The binder covers a mostly helical surface of a nucleotide pyrophosphohydrolase from a Candidatus Bathyarchaeota archaeon, where a hydrophobic patch adjoins a cluster of acidic side chains.

Target sequence: MSTLNEAKDKVIELAKRFGWGISREHVATKIFYAIIELGEAGDAWKHRDDKGWLKQELNIVTEEELTEHVAEELIDTIFYCLNGLYCLDPDLDVDKAFDRKWRINLERGRAYVDDREGSMPASHVE

Starting minibinder, 74 residues: SRLRRRIKYLLAAIDIFGVDPDAVRTAVRDVLRDFGKEKNGNVVDVEDLDEFLKDMSIEELKEVAKELLKEVKR

Predicted starting complex, target first:
Amino acid sequence: MSTLNEAKDKVIELAKRFGWGISREHVATKIFYAIIELGEAGDAWKHRDDKGWLKQELNIVTEEELTEHVAEELIDTIFYCLNGLYCLDPDLDVDKAFDRKWRINLERGRAYVDDREGSMPASHVE
Amino acid sequence: SRLRRRIKYLLAAIDIFGVDPDAVRTAVRDVLRDFGKEKNGNVVDVEDLDEFLKDMSIEELKEVAKELLKEVKR
């Protein structure tokens, strides 16, 4: 099982090989490219029932091809996010950051469930 | 075409989000490089593209992308 730190290290190894930016000044570029890749994933999925569009724009014919394409765009997004995290802070322990967010989100989900059982409005986030 | 879609997403991202000019310049450079490969089969020198774009504002960079969109095949 690979960790997020291991995935980040692979992404940075690739960036070093091809001379892609990995310093703090490149944070905005990685965020911008992640947004673009998400747009590509969303556009493909939005057209999931439009066979003509999928064939013409993406050369996608089968559901398996569509699934693979969307997954690849989401993986590209993850690549840019991991690179962006390194650009932001090369010493960041990504697994620890993920676990912290996981625990926060777990507590948020519990509060949401409790509010619904108590008939409280779900008008606040967190 | 893939390049045409890339330019459209680039332009959309600029309009929706406040973006760093250096990120926009990099994205436009990469699109110009890819266009040169498609049209002429030539690898365009990244440093020449960086020099061409280096002092452009976001609005000037948008115009480059819009003009390029007119040249890219559907």

The binder's first helix runs from the target's acidic E37, E40, D43 and E57 to its nonpolar F32, I35 and I36. The second helix lies over target A28, T29, F32 and Y33. All structures and outcomes here are a model's predictions, untested by experiment. Each candidate mutates the parent, meaning the best binder design so far.

## Candidate 1

What happens when the first helix takes R6→Q, L10→Q and F17→E?

Prediction: The candidate scores below the parent. R6 gives up the charge that pairs with target E37 and E40, while the side chains covering target F32 and I35 turn polar. Either could hurt, but no reliable pose emerges to show the new contacts.

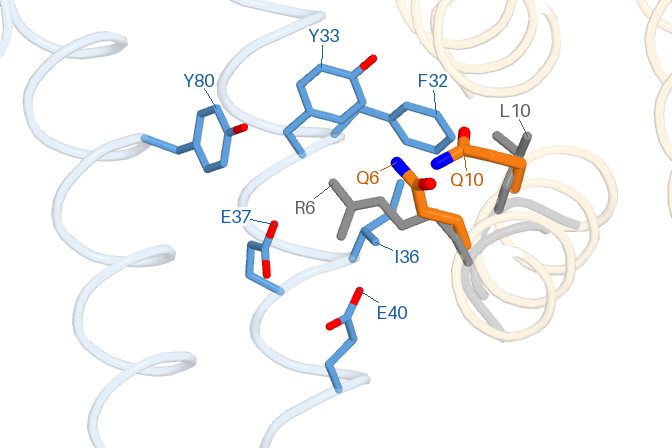
R6→Q and L10→Q overlaid on the parent's pose near target F32, I36, E37 and E40, with old side chains gray, new ones orange and target residues blue. Here and below, any dashes link polar atoms that lie close in one sampled model; a bond that most other predictions lack is treated as absent in the text.

## Candidate 2

How do Y9→F, L10→E and F17→I fare?

Prediction: They are expected to weaken binding. The new placement is uncertain, but phenylalanine lacks the hydroxyl for Y9's hydrogen bond to target D43, and glutamate puts a charge where L10 meets the target's F32 ring.

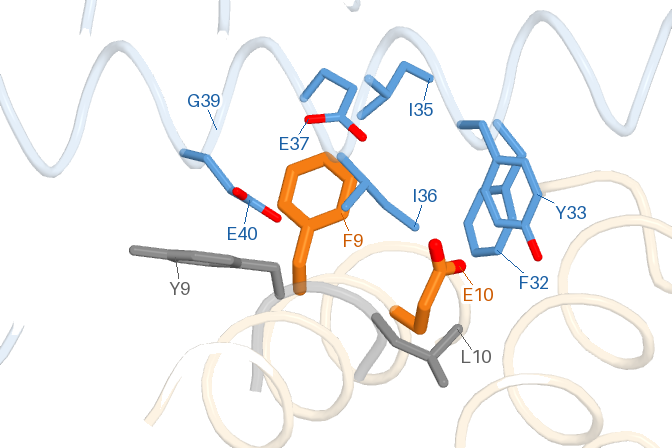
Y9→F and L10→E superimposed on the parent's pose, by target F32, G39 and E40.

## Candidate 3

What do I14→L, V24→P and R74→Q do?

Prediction: The design ranks worse, with no dependable pose. In the parent, I14 and R74 only graze the target, whereas V24 rests on target F32. Proline, lacking a backbone NH, may distort the second helix there.

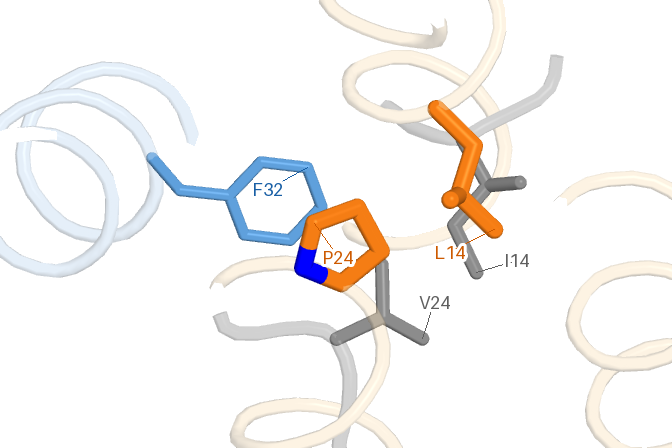
V24→P and I14→L beside target F32.

## Candidate 4

Do Y9→I, V31→A and D34→E make a difference?

Prediction: They are tolerated, ranking about level with the parent, and are not kept. I9 loses the hydrogen bond to target D43 but adds packing against target I36. Binder R5 gains a salt bridge to that aspartate and contact with target W53, while releasing the target's E57 backbone. Binder positions 31 and 34 make no lasting contact before or after.

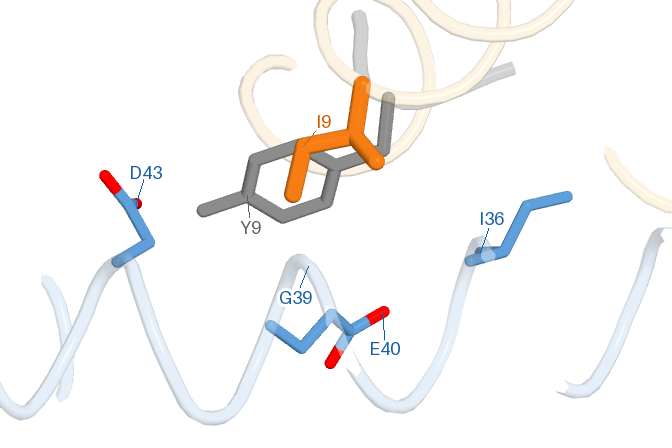
Y9→I among target I36, G39, E40 and D43.

## Candidate 5

What follows from R5→Q, R6→L and L10→F?

Prediction: This combination is predicted to bind worse. Its contacts are unresolved, but neutral side chains cannot replace the salt bridges from R5 to target E57 and from R6 to target E37 and E40.

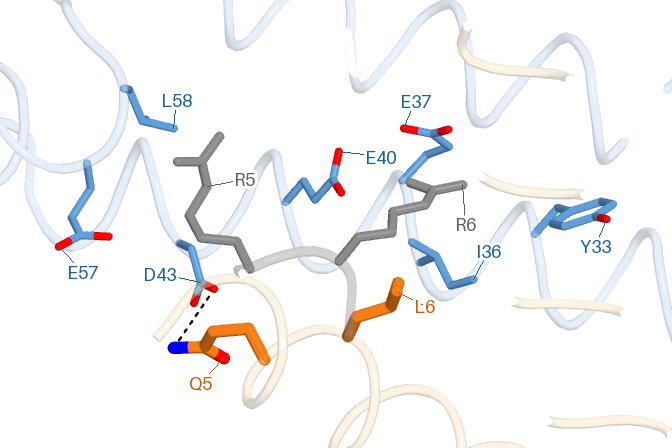
R6→L and R5→Q near target E37, E40 and E57.

## Candidate 6

What if R6→M is joined by A27→E and D30→N in the second helix?

Prediction: The candidate ranks worse and cannot be placed reliably. Besides removing R6's charge, it alters D30, which hydrogen-bonds to target Y33. Glutamate may also fit poorly where the small A27 meets target F32 and Y33.

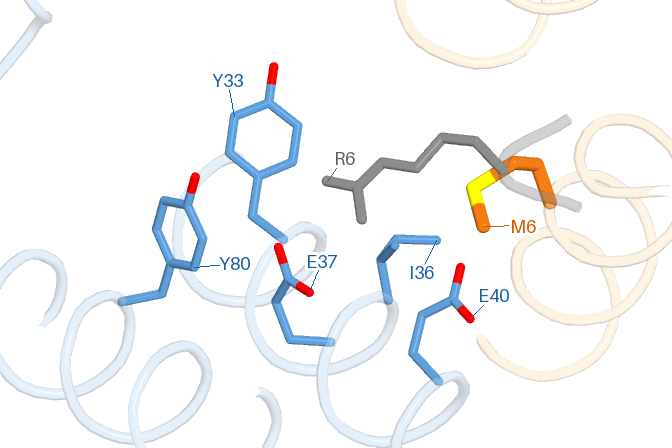
R6→M near target I36, E37 and E40.

## Candidate 7

How does A27→E do alongside R5→M and A13→S?

Prediction: A weaker binder is expected. The geometry is uncertain, but methionine cannot form R5's salt bridge to target E57, and both alanines become polar where they touched target F32.

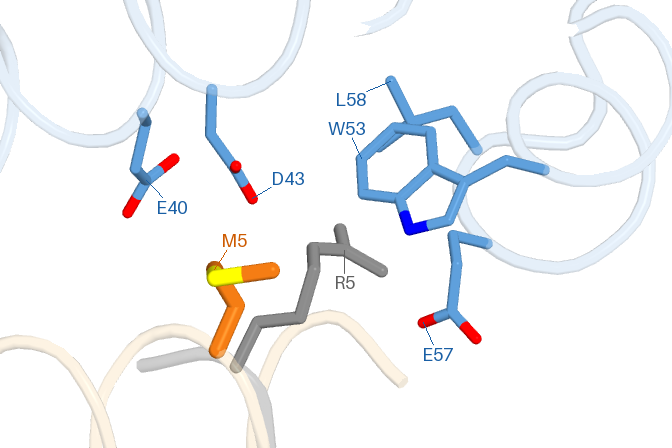
R5→M overlaid on the parent's pose, near target D43, W53 and E57.

## Candidate 8

What about R5→H with A27→F?

Prediction: The pair scores below the parent, without a trustworthy pose. Histidine, shorter and mostly neutral, probably suits target E57 less well than arginine, and phenylalanine may crowd target F32 and Y33.

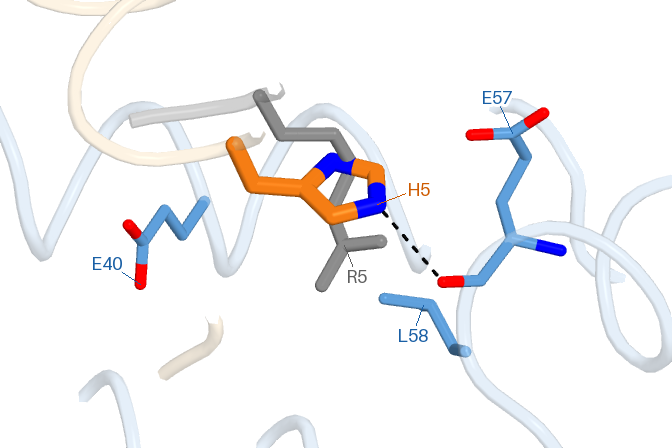
R5→H near target E40, E57 and L58.

## Candidate 9

Where do R5→Y, R6→E and A27→M leave the design?

Prediction: They are predicted to be damaging. No new contacts can be assigned, but reversing the charge at binder position 6 plausibly turns attraction to target E37 and E40 into repulsion.

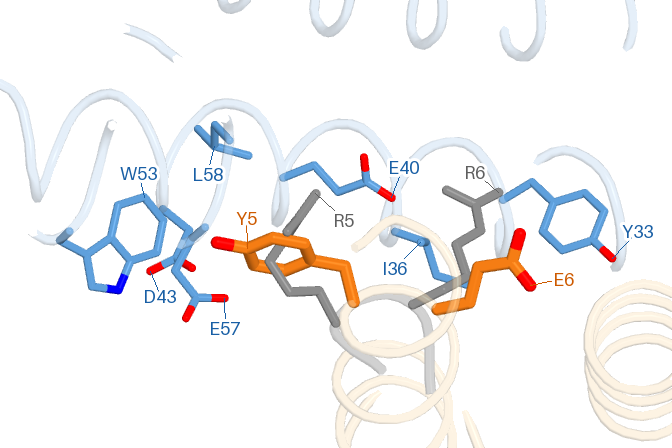
R5→Y and R6→E laid onto the parent's pose, by target E40, D43 and E57.

## Candidate 10

How do S1→A, Y9→E and A27→I compare with the parent?

Prediction: They rank worse, and the pose is in doubt. S1 only brushes target E57, so likelier causes are the negative charge introduced near target E40 and D43, or the bulk at binder position 27.

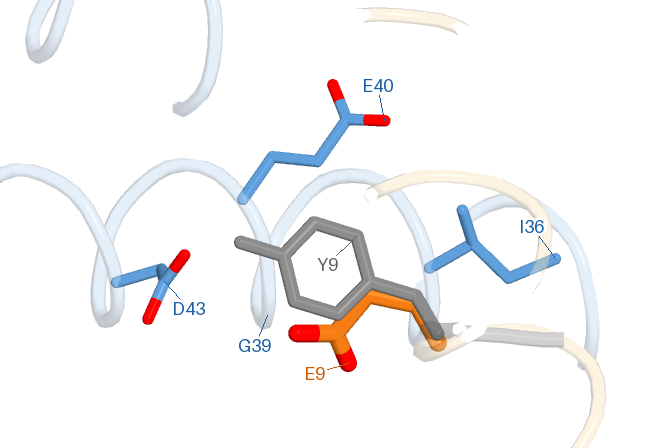
Y9→E beside target I36, G39, E40 and D43.

## Candidate 11

What comes of enlarging second-helix side chains with A23→I, V24→L and A27→F?

Prediction: Modelled binding is worse. All three original residues lie against target F32. Larger ones may hold the helix away from it, though there is no reliable structure to confirm this.

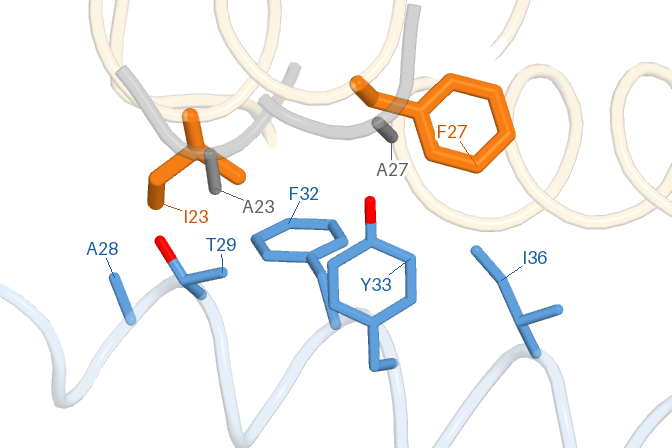
A23→I and A27→F near target A28, T29, F32 and Y33.

## Candidate 12

What is the effect of Y9→I, V19→F and A27→G?

Prediction: This candidate scores above the parent and replaces it. I9 again trades the bond to target D43 for packing on target I36, with binder R5 shifting as before. G27 only skims target F32 and Y33, while binder I14 settles onto that F32. In the loop, F19 loses valine's contact with the same ring and finds no steady substitute.

Since Y9→I also appears in the neutral candidate 4, the other mutations may matter, but the contacts do not clearly explain the gain.

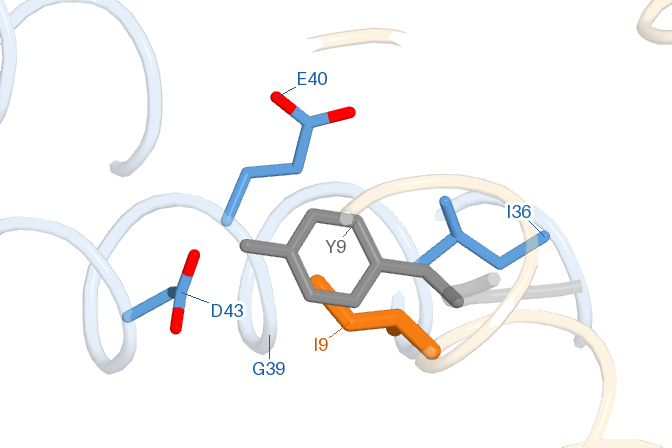
Y9→I against target I36, G39, E40 and D43.

## Candidate 13

How does this parent respond to A13→V, D20→P and A23→S?

Prediction: It is predicted to bind far better, and all three mutations carry forward. V13 extends alanine's contact with target F32 to I35 and I36. S23 stays against target T29 and F32 and adds hydrogen bonds to the threonine's side chain and backbone. P20 keeps the contact with target A28, which binder F19 now also reaches. Fuller packing, the new bonds and a stiffer loop may each contribute.

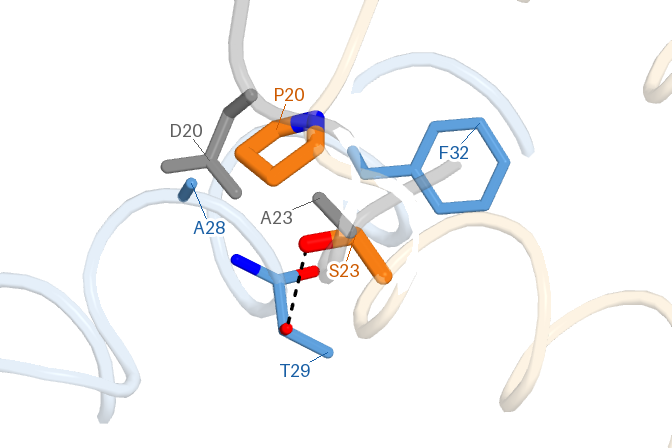
A23→S and D20→P beside target A28, T29 and F32.

## Candidate 14

What happens with V13→F, F19→M and P20→L?

Prediction: The design ranks far worse, with no settled pose. Phenylalanine may be too large for V13's place against target F32, I35 and I36. The loop also loses its proline and the F19 ring, which in this parent covers target A28, I31, F32 and I35.

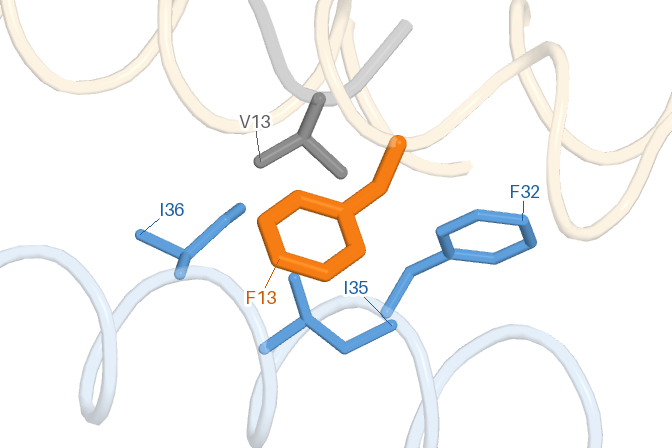
V13→F near target F32, I35 and I36.

## Candidate 15

What do the nonpolar swaps L10→M and F17→L bring?

Prediction: Together they are predicted to be advantageous, and this becomes the parent. Where L10 touches target I36, M10 spans both F32 and I36, perhaps because its unbranched chain adapts to the surface. L17 maintains contact with target I35. Elsewhere, binder R2 gains target H69, and binder V13 leaves target I36.

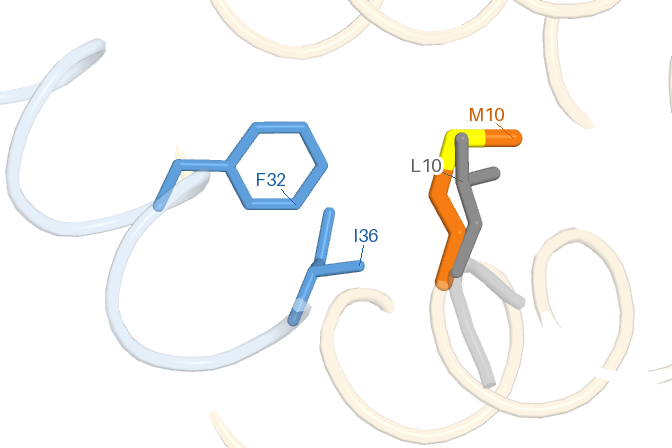
L10→M beside target F32 and I36.

## Candidate 16

How does R5→H fare when paired with F19→Y?

Prediction: It scores far below the parent. H5 still touches target W53, but the salt bridge to target D43 becomes a hydrogen bond and packing on target E57 goes. Y19 loses target I31, and binder R2 lets go of target L58. New salt bridges from binder R2 and K8 to target E72 and E57, respectively, apparently do not compensate.

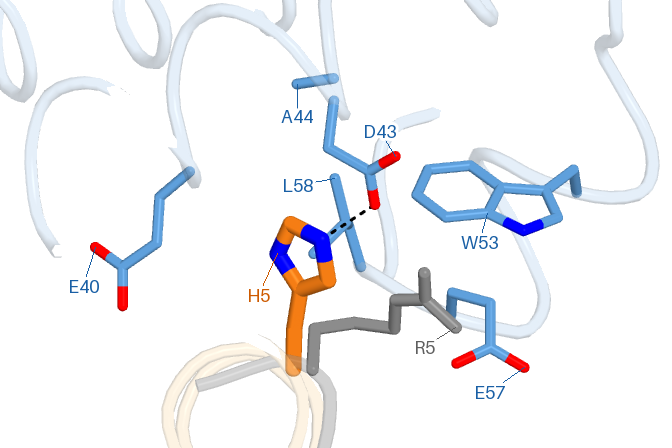
R5→H among target E40, D43, W53, E57 and L58.

## Candidate 17

What results from F19→L and T26→Y?

Prediction: A much weaker binder is expected, its placement unclear. Leucine may cover less of the hydrophobic patch than F19, and tyrosine may not fit where T26 meets target T29 and Y33.

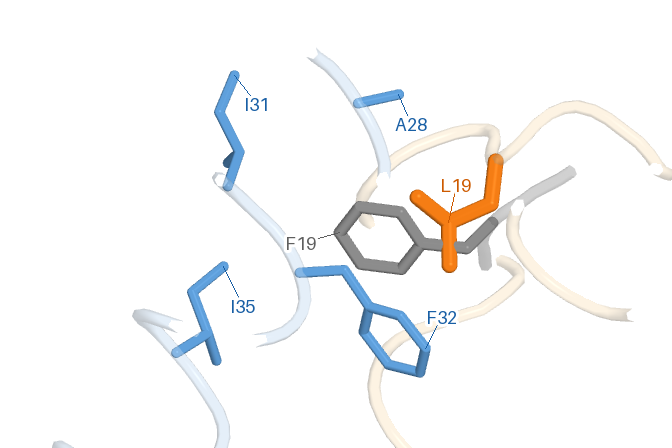
F19→L near target A28, I31, F32 and I35.

## Candidate 18

Where do R2→F, R6→E and S23→G rank?

Prediction: They rank far worse than the parent. The new contacts are unknown, but each mutation removes a side chain from a site of polar bonding: R2 with the target's L58 backbone, R6 with target E37 and E40, and S23 with target T29.

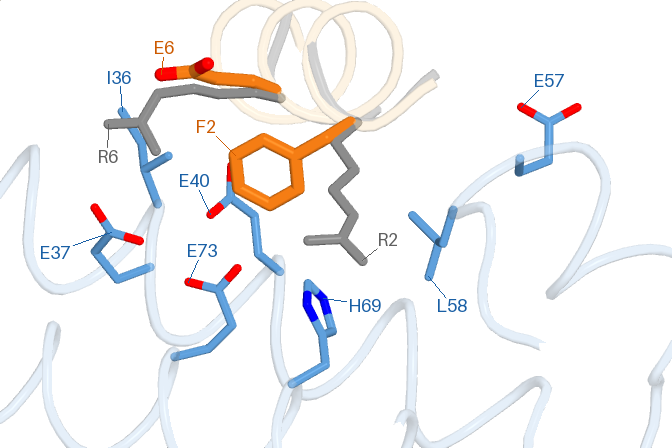
R2→F and R6→E overlaid on the parent's pose, near target E37, E40, L58 and H69.

## Candidate 19

What changes with S1→A, V24→I and D30→E?

Prediction: The candidate is predicted to bind worse. A1 loses serine's backbone hydrogen bond to target E57, and E30 loses the bond to target Y33, possibly through its extra length. I24, like valine, hardly reaches target F32.

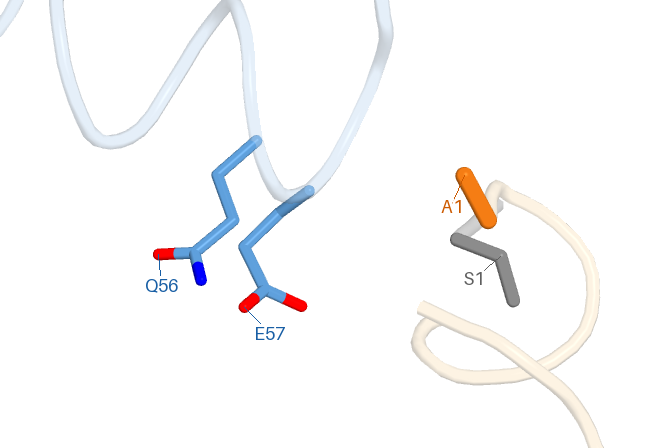
S1→A beside target Q56 and E57.

## What does this target want from a binder?

The best design is candidate 15, which ranks far better than the start and carries Y9→I, L10→M, A13→V, F17→L, V19→F, D20→P, A23→S and A27→G.

Final sequence: SRLRRRIKIMLAVIDILGFPPDSVRTGVRDVLRDFGKEKNGNVVDVEDLDEFLKDMSIEELKEVAKELLKEVKR

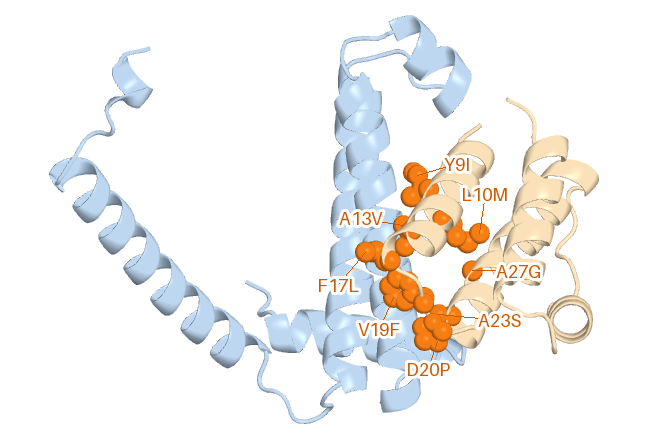
The final complex, with the target pale blue, the binder pale orange and side chains that differ from the start as orange spheres.

Because mutations always come in groups, preferences at single positions are inferences. At the acidic end of the site, the predictions favor arginine at binder positions 5 and 6, pairing with target D43, E37 and E40, supported by binder R2 and R4. Over target F32, I35 and I36, they favor moderately sized nonpolar side chains, the binder's I9, M10, V13, I14 and L17, followed by F19 and P20 in the loop. Along the second helix they favor a tiny residue at 27 and short polar ones, S23, T26 and D30, facing target T29 and Y33.

The predictions argue against replacing binder R5 or R6, placing acids at 6, 9 or 10, putting proline at 24, using an aromatic ring at 13, or going larger than alanine at 27.